The binder covered a patch of strands, loops and a little helix on its target, a nuclear transport factor 2 family protein from the Terrabacteria group. This surface offered aromatic side chains, an arginine, a terminal proline and a stretch of backbone available for hydrogen bonding.

Target sequence: MTDLPAPIQTFIDATNRGDTEAFVAVFTDDAHLEDWGRVFHGQAGARSWNASDNIGKRSHFVVDGVEREGDEWVVTVAVTGDGFTGTSPIRFAVDHDRISRMVIAP

Starting minibinder, 73 residues: SERERARRALAEEIAALIGALYEALENGSGETVEELEERLRELEELAERLREEHGEKIAAPVDQIREKLDALQ

Predicted starting complex, target first:
């Protein structure tokens, strides 16, 4: 059984409760976010993506699985909302207590 | 399975168009508005196929790209 690092759990929980500031705070200053080919950088990028694609689209996540792959975690989420509906693996890297990399691939 | 491979191939094509269009609209590419419009129409058609054939809706990135392109006109 794989425990999720705290920033990844907060990523999920902040999204589900609509807490933008908690969401943005989980990312490093130089984080890489990528979503179906679009790239967003740092906390400013996280805030932008969150508004256009995540909390701003009323996304809700249900975690269907967690897998460790090397130094990264792959979290499979069932997503509903106005921006995306479907099941998606989200790949995370964590630097200390913050997310340094988030990749959503098709 | 064959359906899973078909879904992935379609989604990868969609992601490639999303990435290219997003980059072009953020940073410029030398493409005309007409060329970008044609690529966006292709993206919209593929996204509709993903919804129809596989039940997945990818709306936010497509809508964002449409909004950015419309703002140039």
């Amino acid at each position: 059984m794989t425990d999720l690092p705290a920033p990844i759990q907060t990523f999920i929980d902040a999204t589900n409760r609509g807490d933008t500031e908690a969401f943005v705070a989980v990312f490093t200053d130089d984080a890489h976010l990528e979503d179906w080919g679009r790239v967003f950088h740092g906390q400013a990028g996280a805030r932008s993506w969150n508004a256009s694609d995540n909390i701003g689209k009323r996304s809700h996540f249900v975690v269907d699985g967690v897998e460790r792959e090397g130094d990264e975690w792959v979290v499979t989420v069932a997503v509903t909302g106005d921006g995306f509906t479907g099941t998606s693996p989200i790949r995370f890297a964590v630097d200390h207590d913050r997310i340094s990399r988030m990749v959503i691939a098709p | 399975s064959e359906r899973e491979r078909a879904r992935r191939a379609l989604a990868e094509e969609i992601a490639a168009l999303i990435g290219a269009l997003y980059e072009a609209l953020e940073n410029g590419s030398g493409e005309t508005v007409e060329e970008l419009e044609e690529r966006l129409r292709e993206l919209e058609e593929l996204a509709e196929r993903l919804r129809e054939e596989h039940g997945e809706k990818i709306a936010a990135p497509v809508d964002q790209i449409r909004e950015k392109l419309d703002a140039l006109q």

Every structure and binding outcome described here was computed, and none was measured.

In the starting model, the target's Trp36 was surrounded by binder residues: Ala11, Ile14, Ala15 and Ile18 from helix 1, Leu50 from helix 2 and Ile58 from the following loop. The binder's Ile18, Tyr22, Pro61 and Gln64 met the target's Arg38. Main-chain hydrogen bonds joined binder Lys57 to target Thr85, and binder Ala59 and Ala60 to target Gly83. Each round tested an edit against the best design so far, the incumbent.

The first round tried I58K, in the binder's loop, where isoleucine had rested against the target's Trp36 and Phe84. With this edit, the modelled complex seemed far more loosely bound. The variant could not be placed on the target with confidence, so its contacts were unknown. Trading a branched hydrocarbon for a charged side chain probably removed useful packing and left a charge poorly solvated beside the aromatic rings.

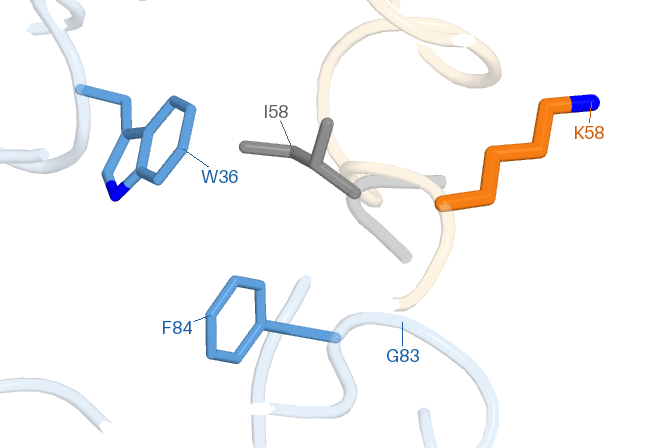
I58K laid onto the earlier design's pose, with the old side chain in gray, the new one in orange and target residues Trp36, Gly83 and Phe84 in blue. Each close-up shows one of several predicted models, with close polar atoms joined by dashes; the description keeps to bonds found in a majority of the models.

L50H replaced the helix 2 leucine that lay against the target's Trp36. The prediction was that the binder might well bind less avidly. Histidine made no consistent contact with the target, and the pose shifted. The binder's Glu56 and Lys57 gained contacts among the target's aromatic rings, but its Ile14 left Trp36, its Ile58 left Phe84, and the backbone bond to target Thr85 was lost. The polar imidazole was presumably a poor substitute for leucine in this nonpolar cluster.

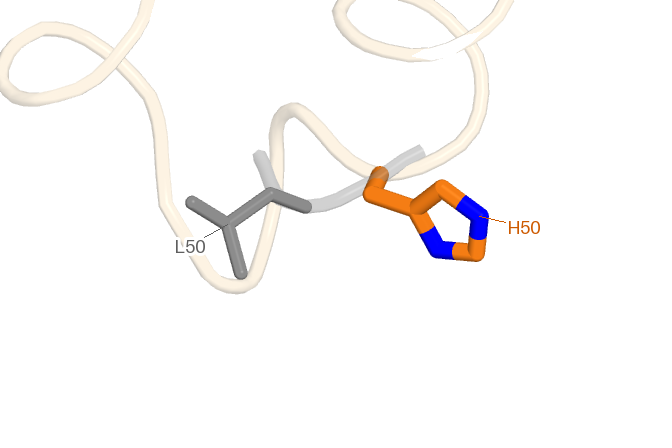
L50H, with the old binder laid onto the new pose and no target residue near enough to be drawn.

P61Y changed a proline near the start of helix 3 that had touched the target's Arg38. In this model, the edit appeared to leave the binder worse at binding. Tyrosine kept that contact, reached target Trp36 and formed a hydrogen bond to target Asp35. The pose moved, however, and despite further new contacts, the binder's Ala11 and Leu50 parted from Trp36 and the backbone bond to target Thr85 disappeared. Making room for the ring probably cost more than its interactions repaid.

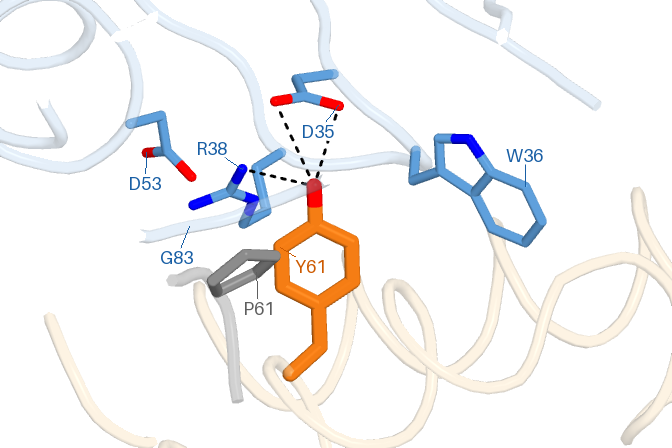
P61Y with target residues Asp35, Trp36, Arg38, Asp53 and Gly83.

A11I enlarged a helix 1 alanine that sat against the target's Trp36 and Pro106. Set against the incumbent, the variant was inferior in predicted binding. Isoleucine retained both partners, and the binder's Arg8 gained a hydrogen bond to the Pro106 backbone, but its Leu50 lost touch with Trp36. The extra bulk may have disturbed the fit of the other side chains around the indole.

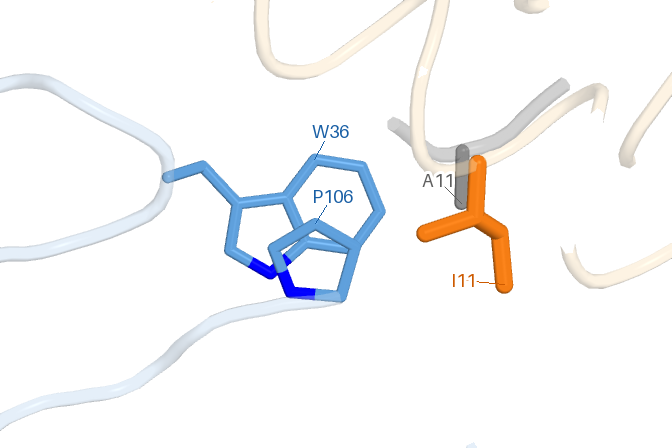
A11I beside the target's Trp36 and Pro106.

A15I made the same substitution one helical turn along, at another alanine touching target Trp36 and Pro106. The expected effect on affinity was severely detrimental, and the starting design remained the incumbent. No reliable pose emerged to show what had changed. A plausible reading was that helix 1 approached the target closely enough here to admit a methyl group but not a branched side chain.

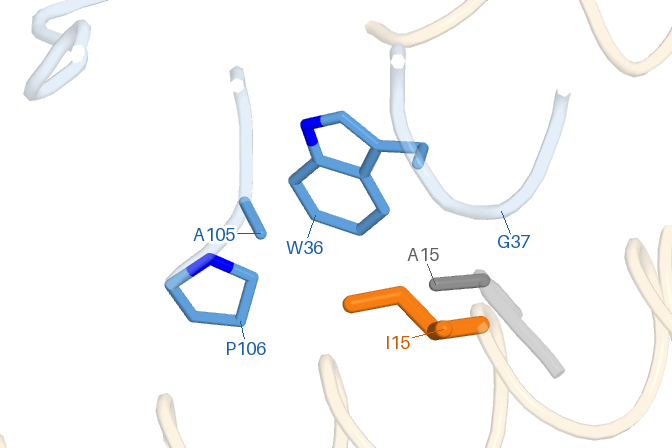
A15I with target residues Trp36, Gly37, Ala105 and Pro106.

E56M altered a loop glutamate that had only grazed the target strand from Phe84 to Thr87. With this edit, the predicted complex seemed far more tightly bound, and the variant became the incumbent. Methionine settled against the target's Trp36 and Phe84. Its flexible chain and polarizable sulfur suit aromatic surfaces, whereas a carboxylate is costly to take out of water. The edit probably extended the nonpolar cluster from a position that had contributed little.

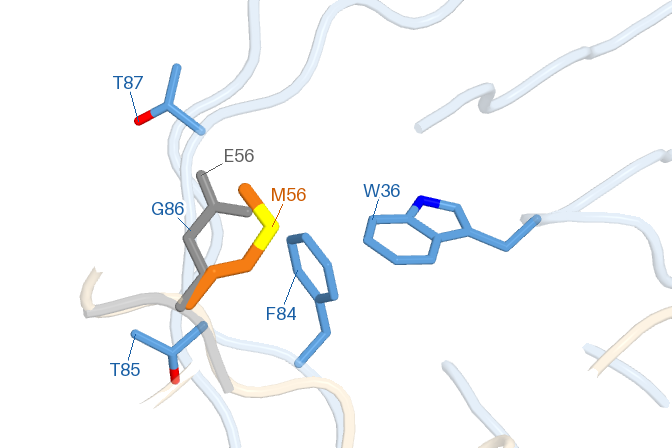
E56M with the target's Trp36 and the segment from Phe84 to Thr87.

With Met56 carried forward, the next round tried A60I. This helix 3 alanine had nestled against the target's Asp53 and Gly83, making a main-chain hydrogen bond to the latter. By the calculation, the binder might well bind far less avidly. Isoleucine touched the target's Asp53, Lys57 and Gly83, but neither it nor the neighbouring binder Ala59 kept a backbone bond to Gly83. The larger side chain seemed to have wedged the main chains apart.

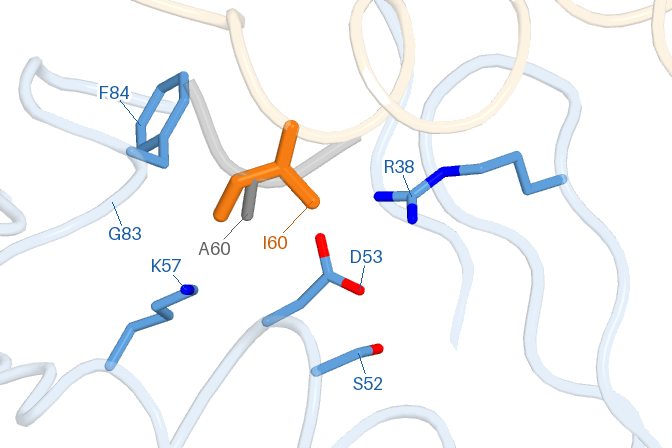
A60I among target residues Arg38, Ser52, Asp53, Lys57, Gly83 and Phe84.

A11T returned to the helix 1 alanine beside target Trp36 and Pro106. In the model, the edit appeared to make the binder worse at binding. Threonine touched the same residues, so the contacts did not explain the decline. Threonine and isoleucine both branch at the beta carbon and favor a helix less than alanine does, which might account for both results at this position.

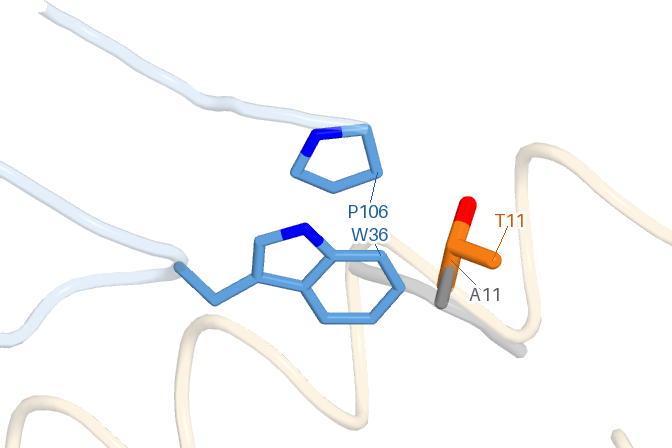
A11T next to target residues Trp36 and Pro106.

P61L put leucine in place of the helix 3 proline that leaned on the target's Arg38. Compared with the incumbent, its computed binding was far inferior. Leucine kept Arg38 and added target Trp36, with no lost contact to account for the result. Since tyrosine had also reached Trp36 and fared poorly, proline's compact ring and constrained backbone may have mattered more than added contact, perhaps by shaping the start of the helix.

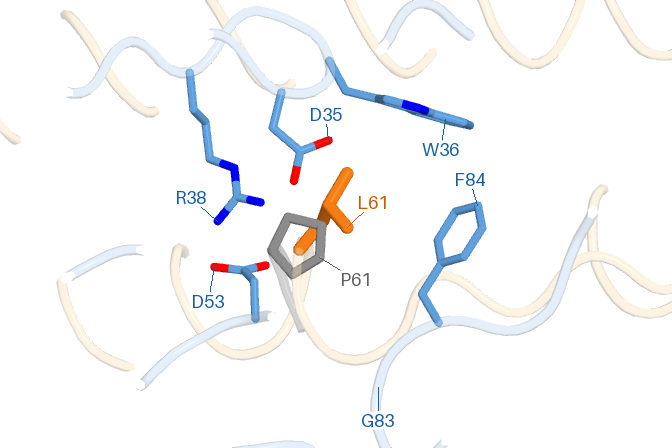
P61L with nearby target residues, including Asp35, Trp36, Arg38 and Phe84.

E12G removed the side chain of a helix 1 glutamate that scarcely reached the target's Pro106. No effect on affinity was expected from the model, and the edit was not kept. Glycine remained just as marginal to Pro106. The glutamate apparently gave little to the interface, although it adjoined the sensitive Ala11 of the binder.

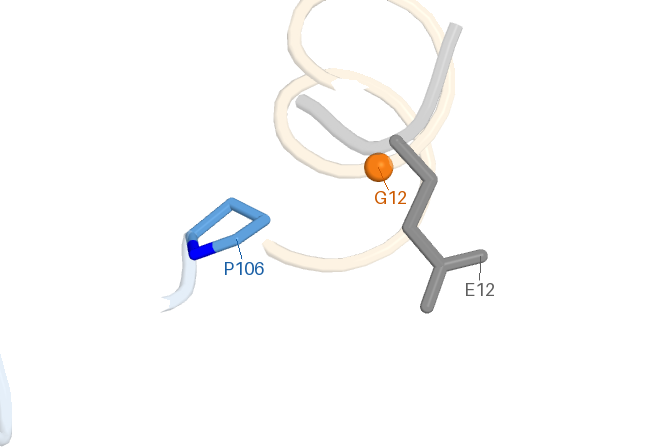
E12G near the target's Pro106.

A60G took the methyl group from the helix 3 alanine that met target Asp53 and Gly83. The resulting complex seemed more loosely bound in the prediction. Glycine only brushed the target's Ser52, Asp53, Lys57 and Gly83, and its backbone bond to Gly83 was gone. A new contact between binder Glu12 and target Pro106 did not compensate. Taken with A60I, this suggested that alanine was large enough to pack and steady the helix, yet small enough to let the backbones meet.

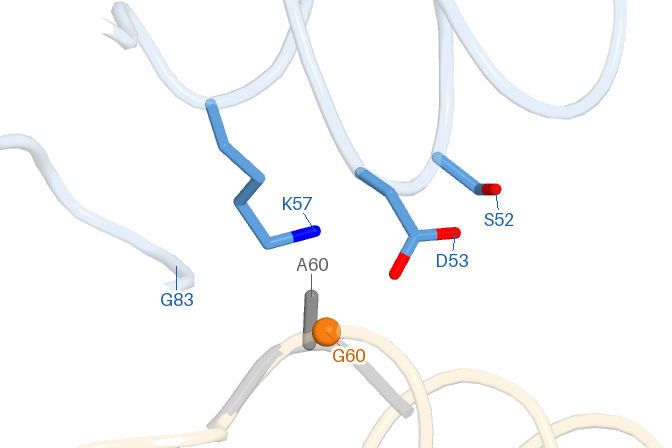
A60G with target residues Ser52, Asp53, Lys57 and Gly83.

Y22W exchanged aromatic residues on helix 1, where the incumbent's tyrosine lay against the target's Arg38 and Phe40. The model indicated that the binder might well bind more avidly, and Trp22 joined Met56 in the incumbent. Tryptophan kept the same partners, while the binder's Gln64 gave up its hydrogen bond to Arg38 and came to rest on target Ser52. The broader indole may have offered better cation–π contact with the arginine and more surface for the phenylalanine.

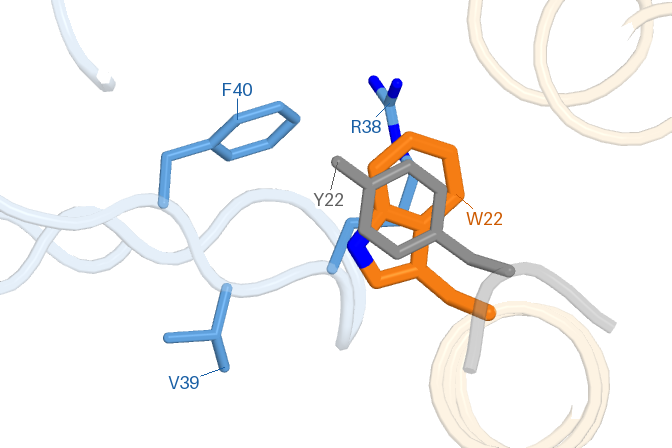
Y22W beside the target's Arg38, Val39 and Phe40.

A59I changed the alanine at the head of helix 3, which engaged target Gly83 through a main-chain hydrogen bond. As modelled, the binder appeared no better or worse at binding, and the incumbent stood. Isoleucine preserved the bond and added packing against Gly83. Binder Ala60 also touched the target's Lys57, while the binder's own Lys57 lost a hydrogen bond to the backbone of target Gly81. These gains and losses may have cancelled.

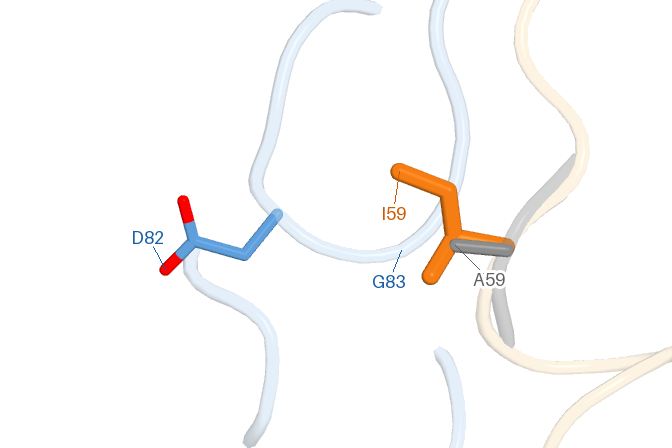
A59I with target residues Asp82 and Gly83.

A59L tried leucine in place of the same alanine, bonded through its backbone to target Gly83. In predicted binding, the variant was indistinguishable from the incumbent and was not retained. Leucine likewise kept the bond and lay against Gly83, and binder Lys57 again lost its link to target Gly81. Where the side chain branched seemed to matter little here.

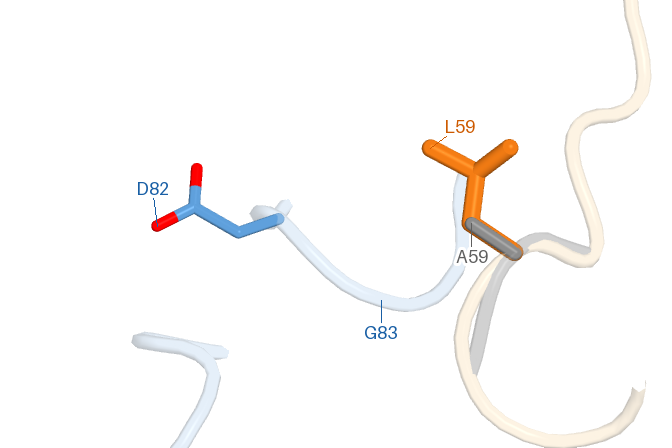
A59L beside the target's Asp82 and Gly83.

A11I was then repeated in the design carrying Met56 and Trp22, where the alanine still touched target Trp36 and Pro106. Its computed effect on affinity was again detrimental. Isoleucine held those contacts, but the binder's Ala15 and Leu50 came away from Trp36, and its Met56 lost a contact with target Gly86. The loss of Leu50 packing in both backgrounds supported the inference that bulk here loosened the fit around the target's tryptophan.

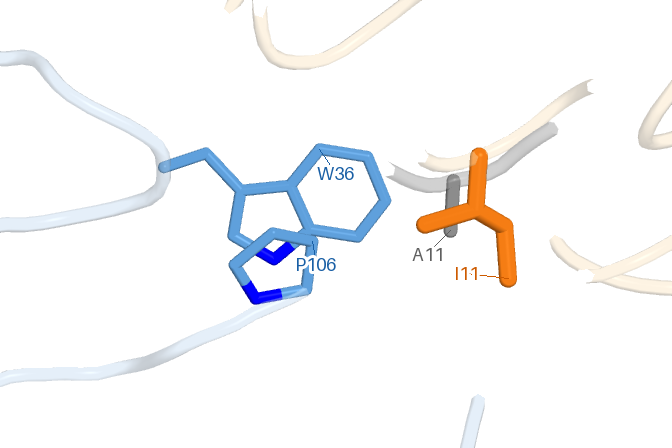
A11I with target residues Trp36 and Pro106.

E12A shortened the helix 1 glutamate at the fringe of target Pro106. The modelled complex seemed just as tightly bound, and the glutamate stayed. Alanine, too, made only glancing contact with the proline. As with glycine, the result suggested that neither charge nor length was needed at this position.

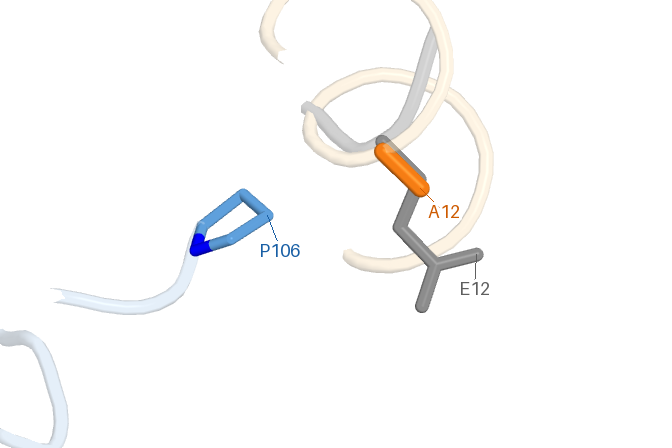
A close view of E12A and target Pro106.

A59Q placed a polar amide side chain at the start of helix 3, where alanine's backbone bonded to target Gly83. According to the prediction, the binder might well bind just as before, so the incumbent was unchanged. Glutamine maintained the bond without adding packing. Every residue tried here had kept that main-chain interaction, which probably explained the position's tolerance.

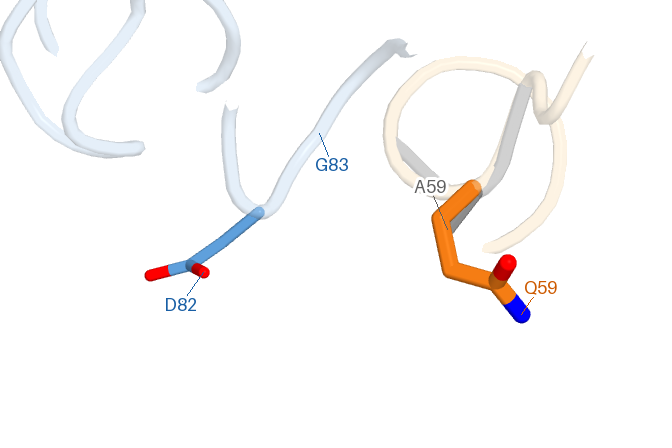
A59Q next to target residues Asp82 and Gly83.

The best design overall was E56M+Y22W. It was predicted to bind far better than the starting design, and its interface was modelled with confidence.

Final sequence: SERERARRALAEEIAALIGALWEALENGSGETVEELEERLRELEELAERLREEHGMKIAAPVDQIREKLDALQ

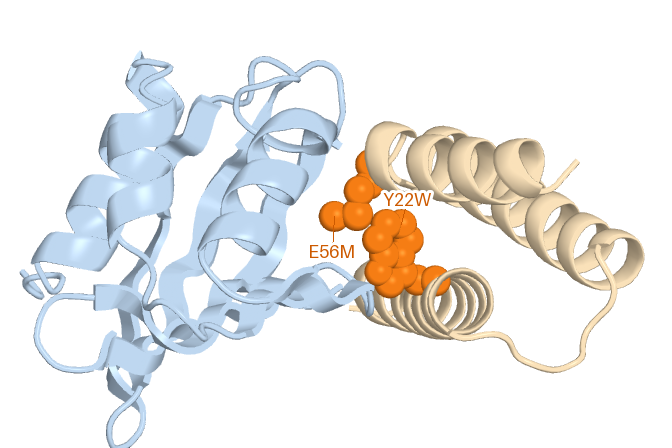
The whole final complex, with the target in pale blue, the binder in pale orange and the side chains changed by E56M+Y22W as orange spheres.

The predictions favored a binder that enclosed the target's Trp36 and neighbouring Phe84 in well-fitted nonpolar side chains. On the binder, that meant leucine at 50, isoleucine at 58 and methionine at 56, the source of the largest gain, alongside the untested Ile14 and Ile18. They also favored tryptophan over tyrosine at binder position 22, facing target Arg38 and Phe40. Where the proteins approached closely, compact binder residues were preferred: alanine at 11 and 15 against target Trp36 and Pro106, proline at 61 against Arg38, and alanine at 60, within the segment that paired with the backbone of target Gly83 and Thr85.

Binder positions 12 and 59 accepted every replacement tried, without predicted benefit. The edits to avoid, by these models, were polar or charged substitutes at 50 and 58, larger residues at 11, 15, 60 and 61, and glycine at 60. Reaching the target's Trp36 was not sufficient in itself, since predicted binding improved when a loosely engaged loop position reached it and fell when a replacement for the binder's Pro61 did.